# Side-chain swaps in a minibinder against a DUF4143 protein

The target is a DUF4143 domain-containing protein from Lachnotalea sp. AF33-28.

Target sequence: MKQGARAREYEDALHWLVSAEVVTKVPRCTKPALPLSAYEDLSAFKVYAADVALLRRLAQLDISSFLHPTQLFTEFKGAFVENYILQALTAAFPVPLRYWTSSDNRYEVDFLLQHKNHIIPIEVKADTNISSSSLKAIKRLHDNDFGLRIRYSLQNLKLDGDVLNIPFFMADWTEKLITLALQRSV

Starting binder: MSDFEELIEKIEKQAGDPDNWQAINKLWIEYFIENPSDPEFRRAEYAKFRRVLRKIFDDDDVLVALLDRR

A model of the two together, with the target as the first chain:
């Protein structure tokens, strides 16, 4: 943090919220490989609300200006939906989630899920643009057999090769859908 | 009819029809994610919403059929 004395006051508030388990940190991974913990970059992380219902109250505490430089989470549809997906995944899967960026920072995958013997890249697309450039990039750059790659979107449930599109309202069925999709994606 | 009741009715009547999932998905986002209504009221609504979805999607045969569509 390079901000002045007011920034330090907000960093203290953020640390309080983290210690109270009101927010969740999601660390970066440099490589999408098993185990994710071995490739974690502890100096880089994103911050999410532990519960989407509380996300608005966190923004009202004027501490969100010291989080990621995305403007106020509550002002963007994508930020709310991404946080909801993290909440659902954190509740369903015991291994903490990470995110990935390419070494040149050109590409970013919202989450990496370690489930059993699979690393599953996950992107959340809240707009009508369903381009999967980051899911394509992570597969190209790492040439891994991920088994499955997931996109949450406004579109219908569909398995297209090894890309599983899950509509947002079905997020709580993710583990079951992964199981079924892996049996079918060859 | 309230927006929530409309959403529940649409899901109950039309969840098996993929052509309506974009509309359901959008209403879900607008109602639960973007709308800052009273959290206590939303808890009861969310519980009912989840119960309706479980009636439909807690059935592996349904999920398999949906994954196999097309």
């Amino acid at each position: 943090m390079k901000q002045g004395a007011r920034a330090r006051e907000y960093e203290d508030a953020l640390h309080w919220l983290v210690s109270a388990e009101v927010v969740t940190k999601v660390p970066r991974c440099t490589k999408p490989a098993l185990p994710l913990s071995a490739y974690e970059d502890l100096s880089a992380f994103k911050v999410y609300a532990a519960d989407v219902a509380l996300l608005r109250r966190l923004a009202q505490l004027d501490i969100s200006s010291f989080l990621h430089p995305t403007q106020l989470f509550t002002e963007f549809k994508g930020a709310f939906v991404e946080n909801y997906i993290l909440q659902a995944l954190t509740a369903a899967f015991p291994v903490p989630l990470r995110y990935w960026t390419s070494s040149d920072n050109r590409y970013e995958v919202d989450f990496l899920l370690q489930h059993k013997n699979h690393i599953i890249p996950i992107e959340v697309k809240a707009d009508t643009n369903i381009s999967s450039s980051s899911l394509k990039a992570i597969k190209r750059l790492h040439d891994n057999d991920f088994g499955l790659r997931i996109r949450y979107s406004l579109q219908n449930l569909k398995l297209d090769g090894d890309v599983l599109n899950i509509p947002f309202f079905m997020a709580d069925w993710t583990e079951k859908l992964i199981t079924l999709a892996l049996q079918r994606s060859v | 009819m309230s927006d929530f009741e409309e959403l529940i009715e649409k899901i109950e009547k039309q969840a098996g029809d993929p052509d309506n999932w974009q509309a359901i998905n959008k209403l879900w986002i607008e109602y639960f994610i973007e709308n800052p209504s009273d959290p206590e009221f939303r808890r009861a609504e969310y519980a009912k919403f989840r119960r309706v979805l479980r009636k439909i999607f807690d059935d592996d045969d349904v999920l398999v059929a949906l994954l196999d569509r097309r």

Every structure and binding outcome here is a computed prediction, with no experimental measurement behind it.

## Variant 1: Gln22Glu and Trp28Phe

Once Gln22Glu and Trp28Phe were made, the predicted interaction with the target was strengthened. Both positions sit in the binder's second helix. Residue 22 only grazed the target's Leu154–Asn156 loop before and after, with Glu also brushing target Thr128. Phe28 lay against the same target aromatics as the Trp had: Tyr84, Phe168 and Phe169. The smaller ring may have fitted that cluster more comfortably, although the swaps were not tested separately. This variant became the template, the design on which further swaps were made.

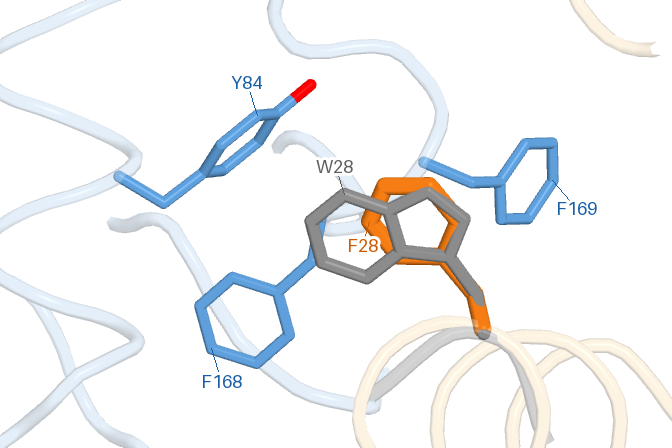
Trp28Phe beside target Tyr84, Phe168 and Phe169, with the old side chain gray, the new one orange and target residues blue. Each close-up shows one of several predicted models, with close polar atoms joined by dashes; the description keeps to bonds found in a majority of the models.

## Variant 2: Glu22Arg and Phe28Trp

When Glu22Arg and Phe28Trp went into the binder, predicted affinity fell. Arg22 gained a hydrogen bond to target Gln155, and the restored Trp28 met the same aromatic partners as Phe. The contacts alone did not explain the drop. It was consistent with a preference for Phe at 28, but reversing the charge at 22 could also have contributed. The template stayed.

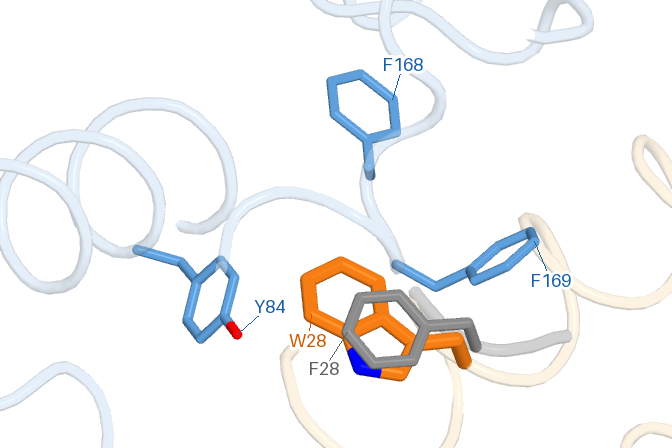
Phe28Trp with target Tyr84, Phe168 and Phe169.

## Variant 3: Ile11Glu and Asp58Gln

The short version for Ile11Glu with Asp58Gln: likely much worse binding. Ile11, in the binder's first helix, had rested on target Phe169, while Asp58, in the third, had hydrogen-bonded to target Trp173. Neither replacement kept a stable contact, and binder Phe57 also lost its backbone hydrogen bond to Trp173. A carboxylate is a poor substitute for a hydrocarbon beside a phenyl ring, so Glu11 was a plausible culprit, though not a proven one. Both swaps were dropped.

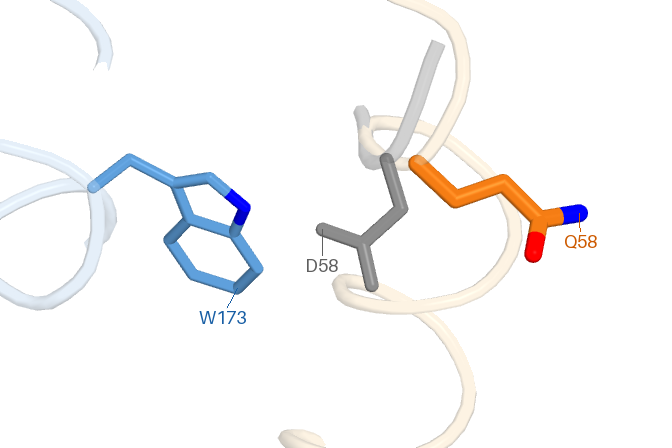
Asp58Gln next to target Trp173.

## Variant 4: Glu22Ile and Phe28Met

With Glu22Ile and Phe28Met, the binder's modelled hold on the target was looser. Ile22 remained at the fringe of the interface. Met28 still reached target Tyr84, Phe168 and Phe169, but a flexible thioether chain cannot offer the ring-to-ring packing of Phe, which may have been the cost. Farther away, binder Leu66 slipped off target Leu157. The template was kept.

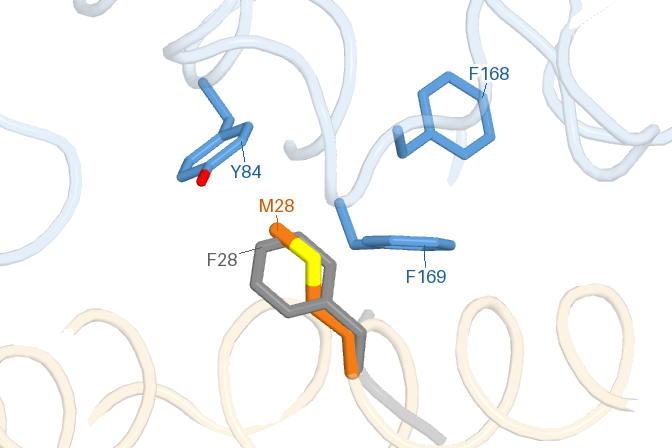
Phe28Met among target Tyr84, Phe168 and Phe169.

## Variant 5: Phe28Met and Ile33Phe

Given Phe28Met and Ile33Phe, predicted binding dropped. This time Met28 kept target Phe168 and Phe169 but lost Tyr84. Ile33, farther along the second helix, had nestled against target Phe80, Val81 and Tyr84; Phe33 retained only Phe80 of these, along with a backbone hydrogen bond to target Arg56. Both positions thus let go of Tyr84, suggesting that hydrophobicity without the matching shape was not enough. Neither swap was carried forward.

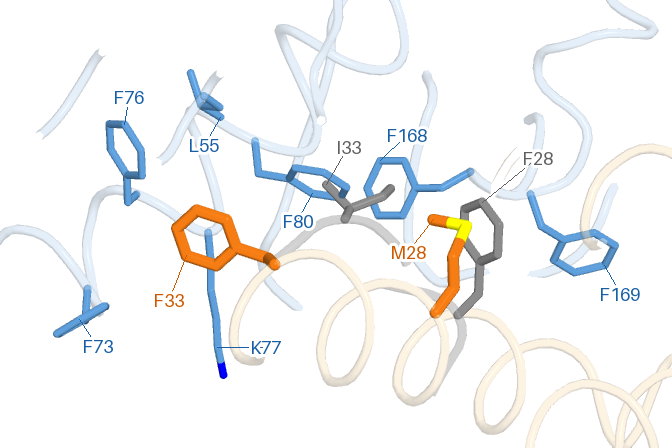
Ile33Phe and Phe28Met, with target residues including Lys77, Phe80, Phe168 and Phe169.

## Variant 6: Arg54His and Asp58Asn

Once Arg54His and Asp58Asn were made in the third helix, the predicted interaction remained about as strong as the template's. His54 lay against target Trp173, as Arg had. Asn58 lost the hydrogen bond to that residue, as did the backbone of binder Phe57, while binder Glu34 picked up contacts with target Arg56 and Phe80. The bonds to Trp173 therefore looked dispensable here, which pointed more suspicion at Ile11Glu in variant 3. The template was unchanged.

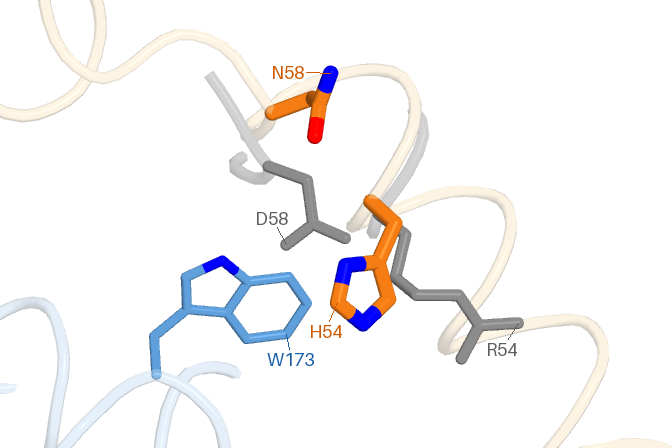
Arg54His and Asp58Asn around target Trp173.

## Variant 7: Ile29Trp and Ile33Phe

Putting Ile29Trp and Ile33Phe into the second helix lowered predicted affinity. Trp29 kept the Ile's contacts with target Val81 and Phe168 and added Lys77 and Phe80. Phe33 gave up target Phe80 and Val81, lying against Val52 and Tyr84 instead. Binder Glu40 formed a new salt bridge to target Arg57, but binder Lys26 and Leu66 lost target Leu154 and Leu157, respectively. Two bulky rings a turn apart may have nudged the binder out of its seat. The template stood.

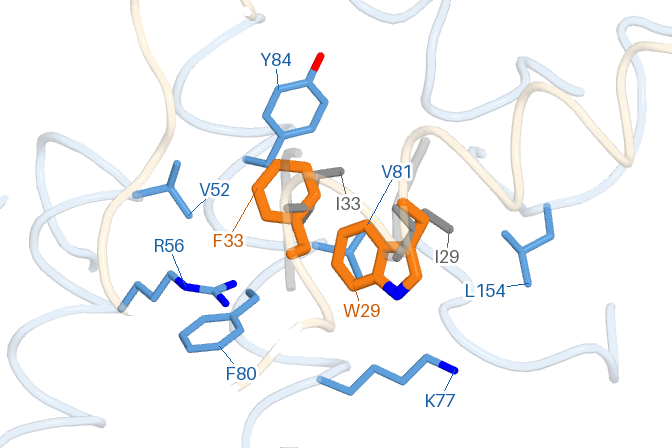
Ile33Phe and Ile29Trp, with target residues including Val52, Lys77, Phe80, Val81 and Tyr84.

## Variant 8: Tyr46Ser and Leu53Val

In short, Tyr46Ser with Leu53Val likely meant worse binding. Both swaps shortened side chains in the third helix. Tyr46 had hydrogen-bonded to target Tyr84 and Asp172, whereas Ser, despite also carrying a hydroxyl, made no lasting contact. Val53 kept target Trp173 but no longer touched Phe169 as Leu had. Lost reach was a reasonable explanation at either position, and both swaps were discarded.

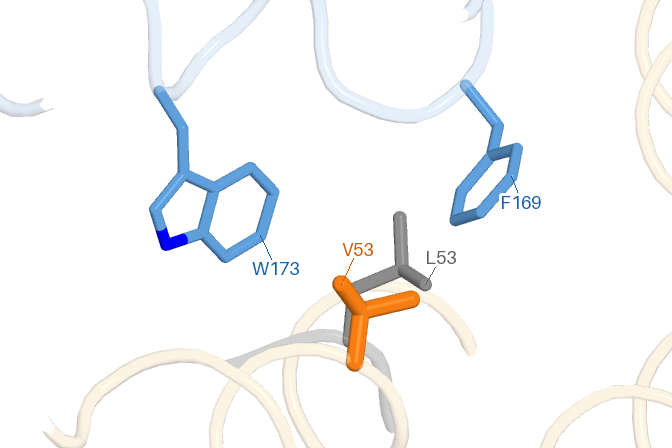
Leu53Val with target Phe169 and Trp173.

## Variant 9: Ile33Tyr and Arg54Leu

The effect of Ile33Tyr and Arg54Leu was a much looser predicted hold on the target. Tyr33 hydrogen-bonded to the backbone of target Glu75 and Phe76 and lay against Phe76, Lys77 and Phe80. In doing so it abandoned target Val81, Tyr84 and the backbone bond to Arg56. Leu54 still touched target Trp173, though binder Asp58 lost its bond there. New polar contacts apparently did not repay the lost fit of Ile33, but Leu54 may have shared the blame. The template stayed.

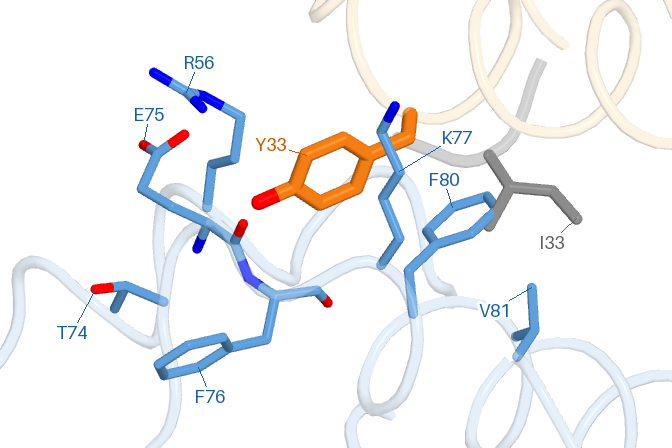
Ile33Tyr, with target residues including Glu75, Phe76, Lys77 and Phe80.

## Variant 10: Phe32Asn and Asn35Trp

Given Phe32Asn and Asn35Trp, predicted binding dropped steeply. No reliable bound arrangement emerged, so there were no new contacts to interpret. In the template, Phe32 of the second helix had only skimmed target Arg56, and Asn35 in the following loop had made a backbone hydrogen bond to it. These residues may have helped shape the binder's own helix end and turn, but that is conjecture. Neither swap was kept.

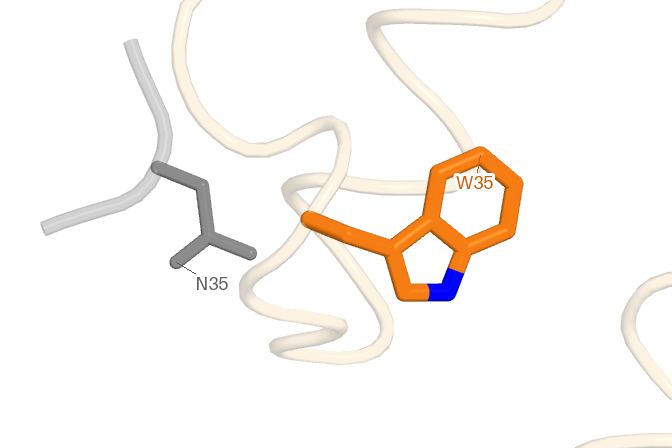
Asn35Trp with the variant laid onto the template's pose, where no target residue is close enough to be drawn.

## Variant 11: Glu22Gln and Phe49Tyr

Once Glu22Gln and Phe49Tyr were made, the predicted interaction was essentially preserved. Gln22 stayed marginal, as Glu had been. In the third helix, Phe49 had only grazed target Phe169, while Tyr49 settled against it and hydrogen-bonded to its backbone. Binder Phe57, however, lost its contact with Phe169 and its backbone bond to target Trp173, so gains and losses may have cancelled. The result also hinted that a charge at 22 mattered little. The template was retained.

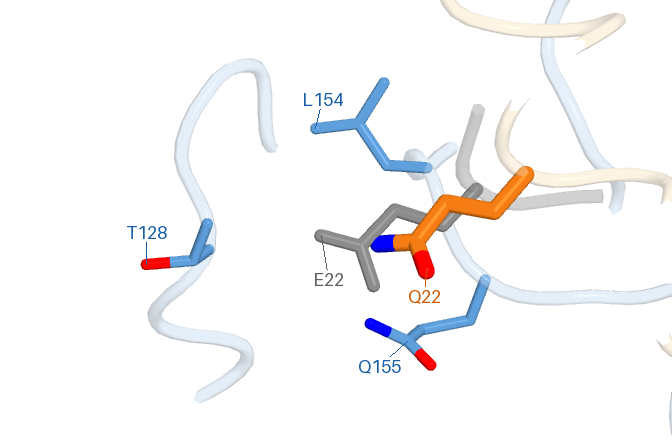
Glu22Gln near target Thr128, Leu154 and Gln155.

## Variant 12: Phe28Leu and Ile33Met

When Phe28Leu and Ile33Met went in, predicted affinity fell. Leu28 held on to target Phe169 but lost Tyr84 and Phe168. Met33 kept target Phe80 and the backbone bond to Arg56, but traded Val81 and Tyr84 for Lys77. As in variant 5, both positions remained hydrophobic yet withdrew from Tyr84, again suggesting that this patch was selective about shape. The template stayed.

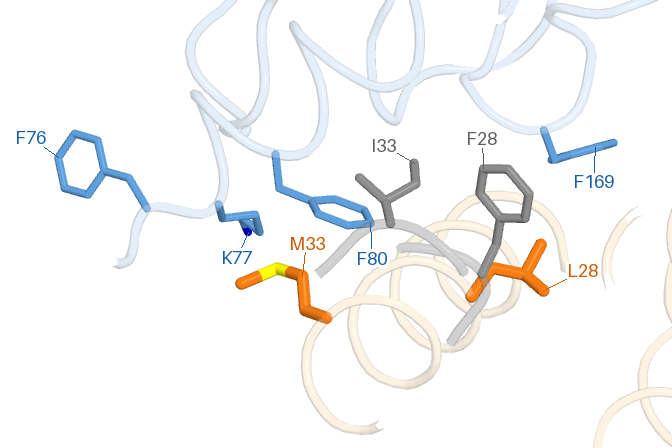
Ile33Met and Phe28Leu with target Phe76, Lys77, Phe80 and Phe169, the old binder laid onto the new pose.

## Variant 13: Phe28Tyr and Asp60Ala

The short version for Phe28Tyr with Asp60Ala: likely worse binding. Tyr28 kept the ring's aromatic partners and added a hydrogen bond to target Tyr84, but binder Tyr46 lost its own bond to that residue, so one bond may simply have displaced another. In the fourth helix, Ala60 gave up the salt bridge that Asp had made with target Lys176. Either swap could have accounted for the decline, and neither was kept.

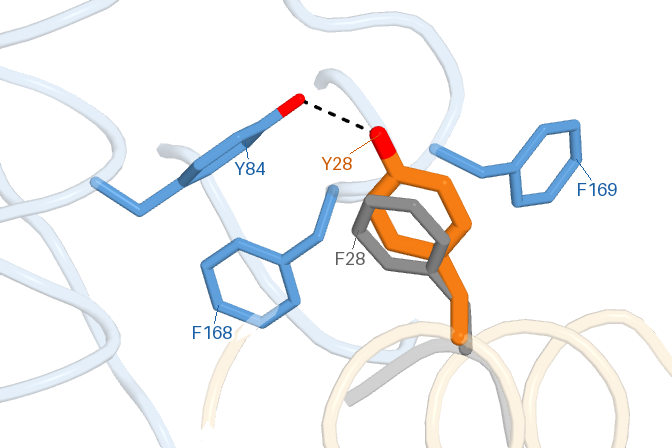
Phe28Tyr against target Tyr84, Phe168 and Phe169.

## Variant 14: Pro39Arg and Leu53Met

With Pro39Arg and Leu53Met, the binder's modelled hold on the target was tighter. Arg39, near the start of the third helix, touched target Ala53 just as Pro had. Met53 kept the Leu's contacts with target Phe169 and Trp173 and extended to Met170, although binder Phe57 came off Phe169. A longer, flexible side chain plausibly filled this hydrophobic patch better, in keeping with the decline seen alongside the shorter Val. Arg39 could also have helped, since the swaps came together. This variant became the new template.

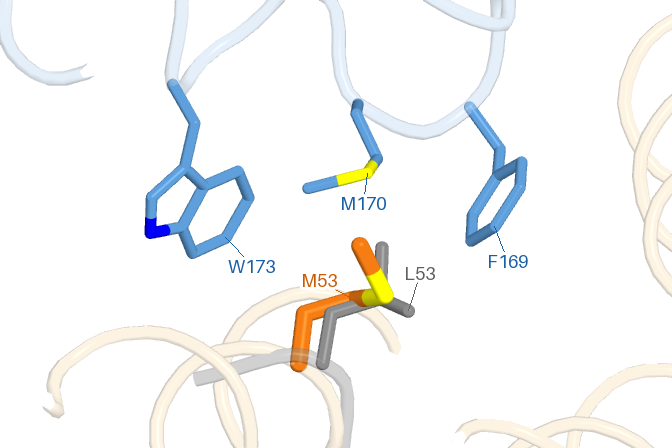
Leu53Met with target Phe169, Met170 and Trp173.

## Variant 15: Pro36Leu and Phe49His

Given Pro36Leu and Phe49His, predicted binding dropped sharply. Pro36, in the loop between the second and third helices, had rested on target Ala53. Leu36 moved over to target Val52, and binder Arg39 lost Ala53 as well. Phe49 packed against target Phe169 in this template, but the smaller, more polar His hardly reached it. Extra bulk in the loop, weaker ring packing, or both could have been responsible. The swaps were dropped.

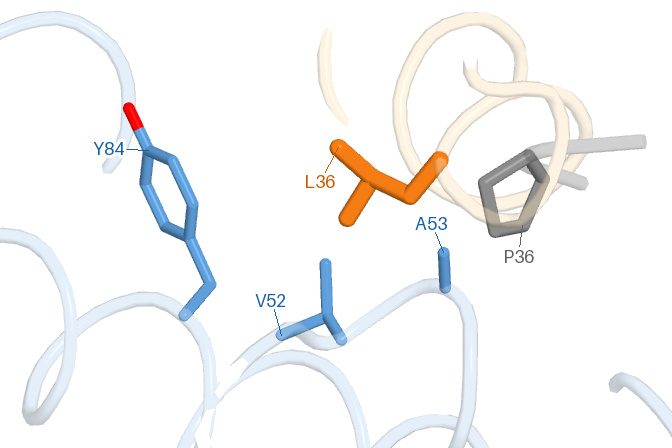
Pro36Leu near target Val52, Ala53 and Tyr84.

## Variant 16: Pro36Ala and Ser37Gly

Once Pro36Ala and Ser37Gly were made, the predicted interaction stayed about level with the template's. Ala36 kept target Ala53 and added Val52. Gly37 just brushed Ala53, where Ser had made no consistent contact. The loop evidently did not require proline's rigidity here, and a small residue seemed sufficient. The template was left as it was.

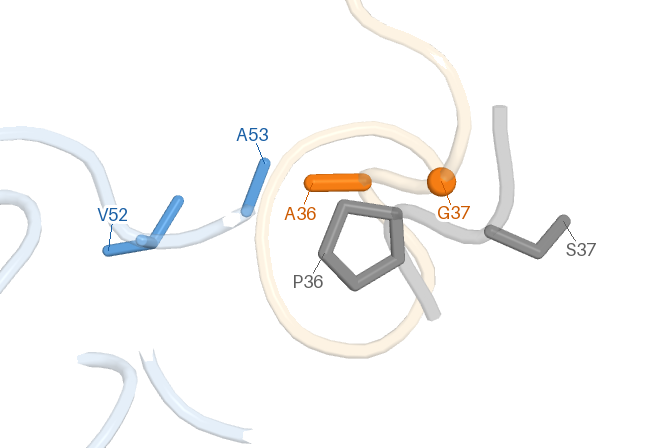
Pro36Ala and Ser37Gly beside target Val52 and Ala53.

## The resulting design

Variant 14 was the best overall, carrying Gln22Glu, Trp28Phe, Pro39Arg and Leu53Met. Its interface was modelled with confidence, and its predicted binding was far better than the starting binder's.

Final binder: MSDFEELIEKIEKQAGDPDNWEAINKLFIEYFIENPSDREFRRAEYAKFRRVMRKIFDDDDVLVALLDRR

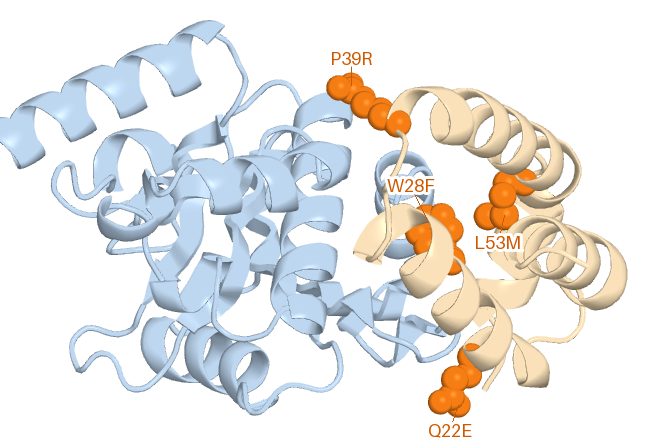
The whole final complex, with the target pale blue, the binder pale orange and side chains that differ from the start as orange spheres.

## What this target wants from a binder

The predictions favored close hydrophobic packing around target Phe169 and its neighbors. In the binder's second helix, that meant Phe28 against the target's Tyr84, Phe168 and Phe169, with compact, branched Ile29 and Ile33 covering the patch around target Val81. In the third helix, it meant Phe or Tyr at 49 and a long hydrophobic residue at 53, where Met spanned target Phe169, Met170 and Trp173.

Polar partners framed this core: binder Tyr46 reached target Tyr84 and Asp172, and binder Arg50, Asp60 and Asp68 formed salt bridges with target Asp172, Lys176 and Arg184, respectively. Binder Trp21, Asn25 with its hydrogen bonds to the target backbone, Phe57 and the fourth helix's Leu63, Val64, Leu66 and Leu67 also carried the modelled interface, though none was varied.

Since all swaps came in pairs, the cautions are inferences. The predictions disfavored variants that replaced Phe28 or Ile33, shortened residues 46 and 53, put a charge at 11, altered Phe32 and Asn35 together, or combined a bulkier 36 with a polar 49. They tolerated Gln22, His54 with Asn58, and small residues at 36 and 37. Throughout, an added hydrogen bond was no guarantee of better predicted binding, and the favored designs kept a snug fit against the target's aromatic rings.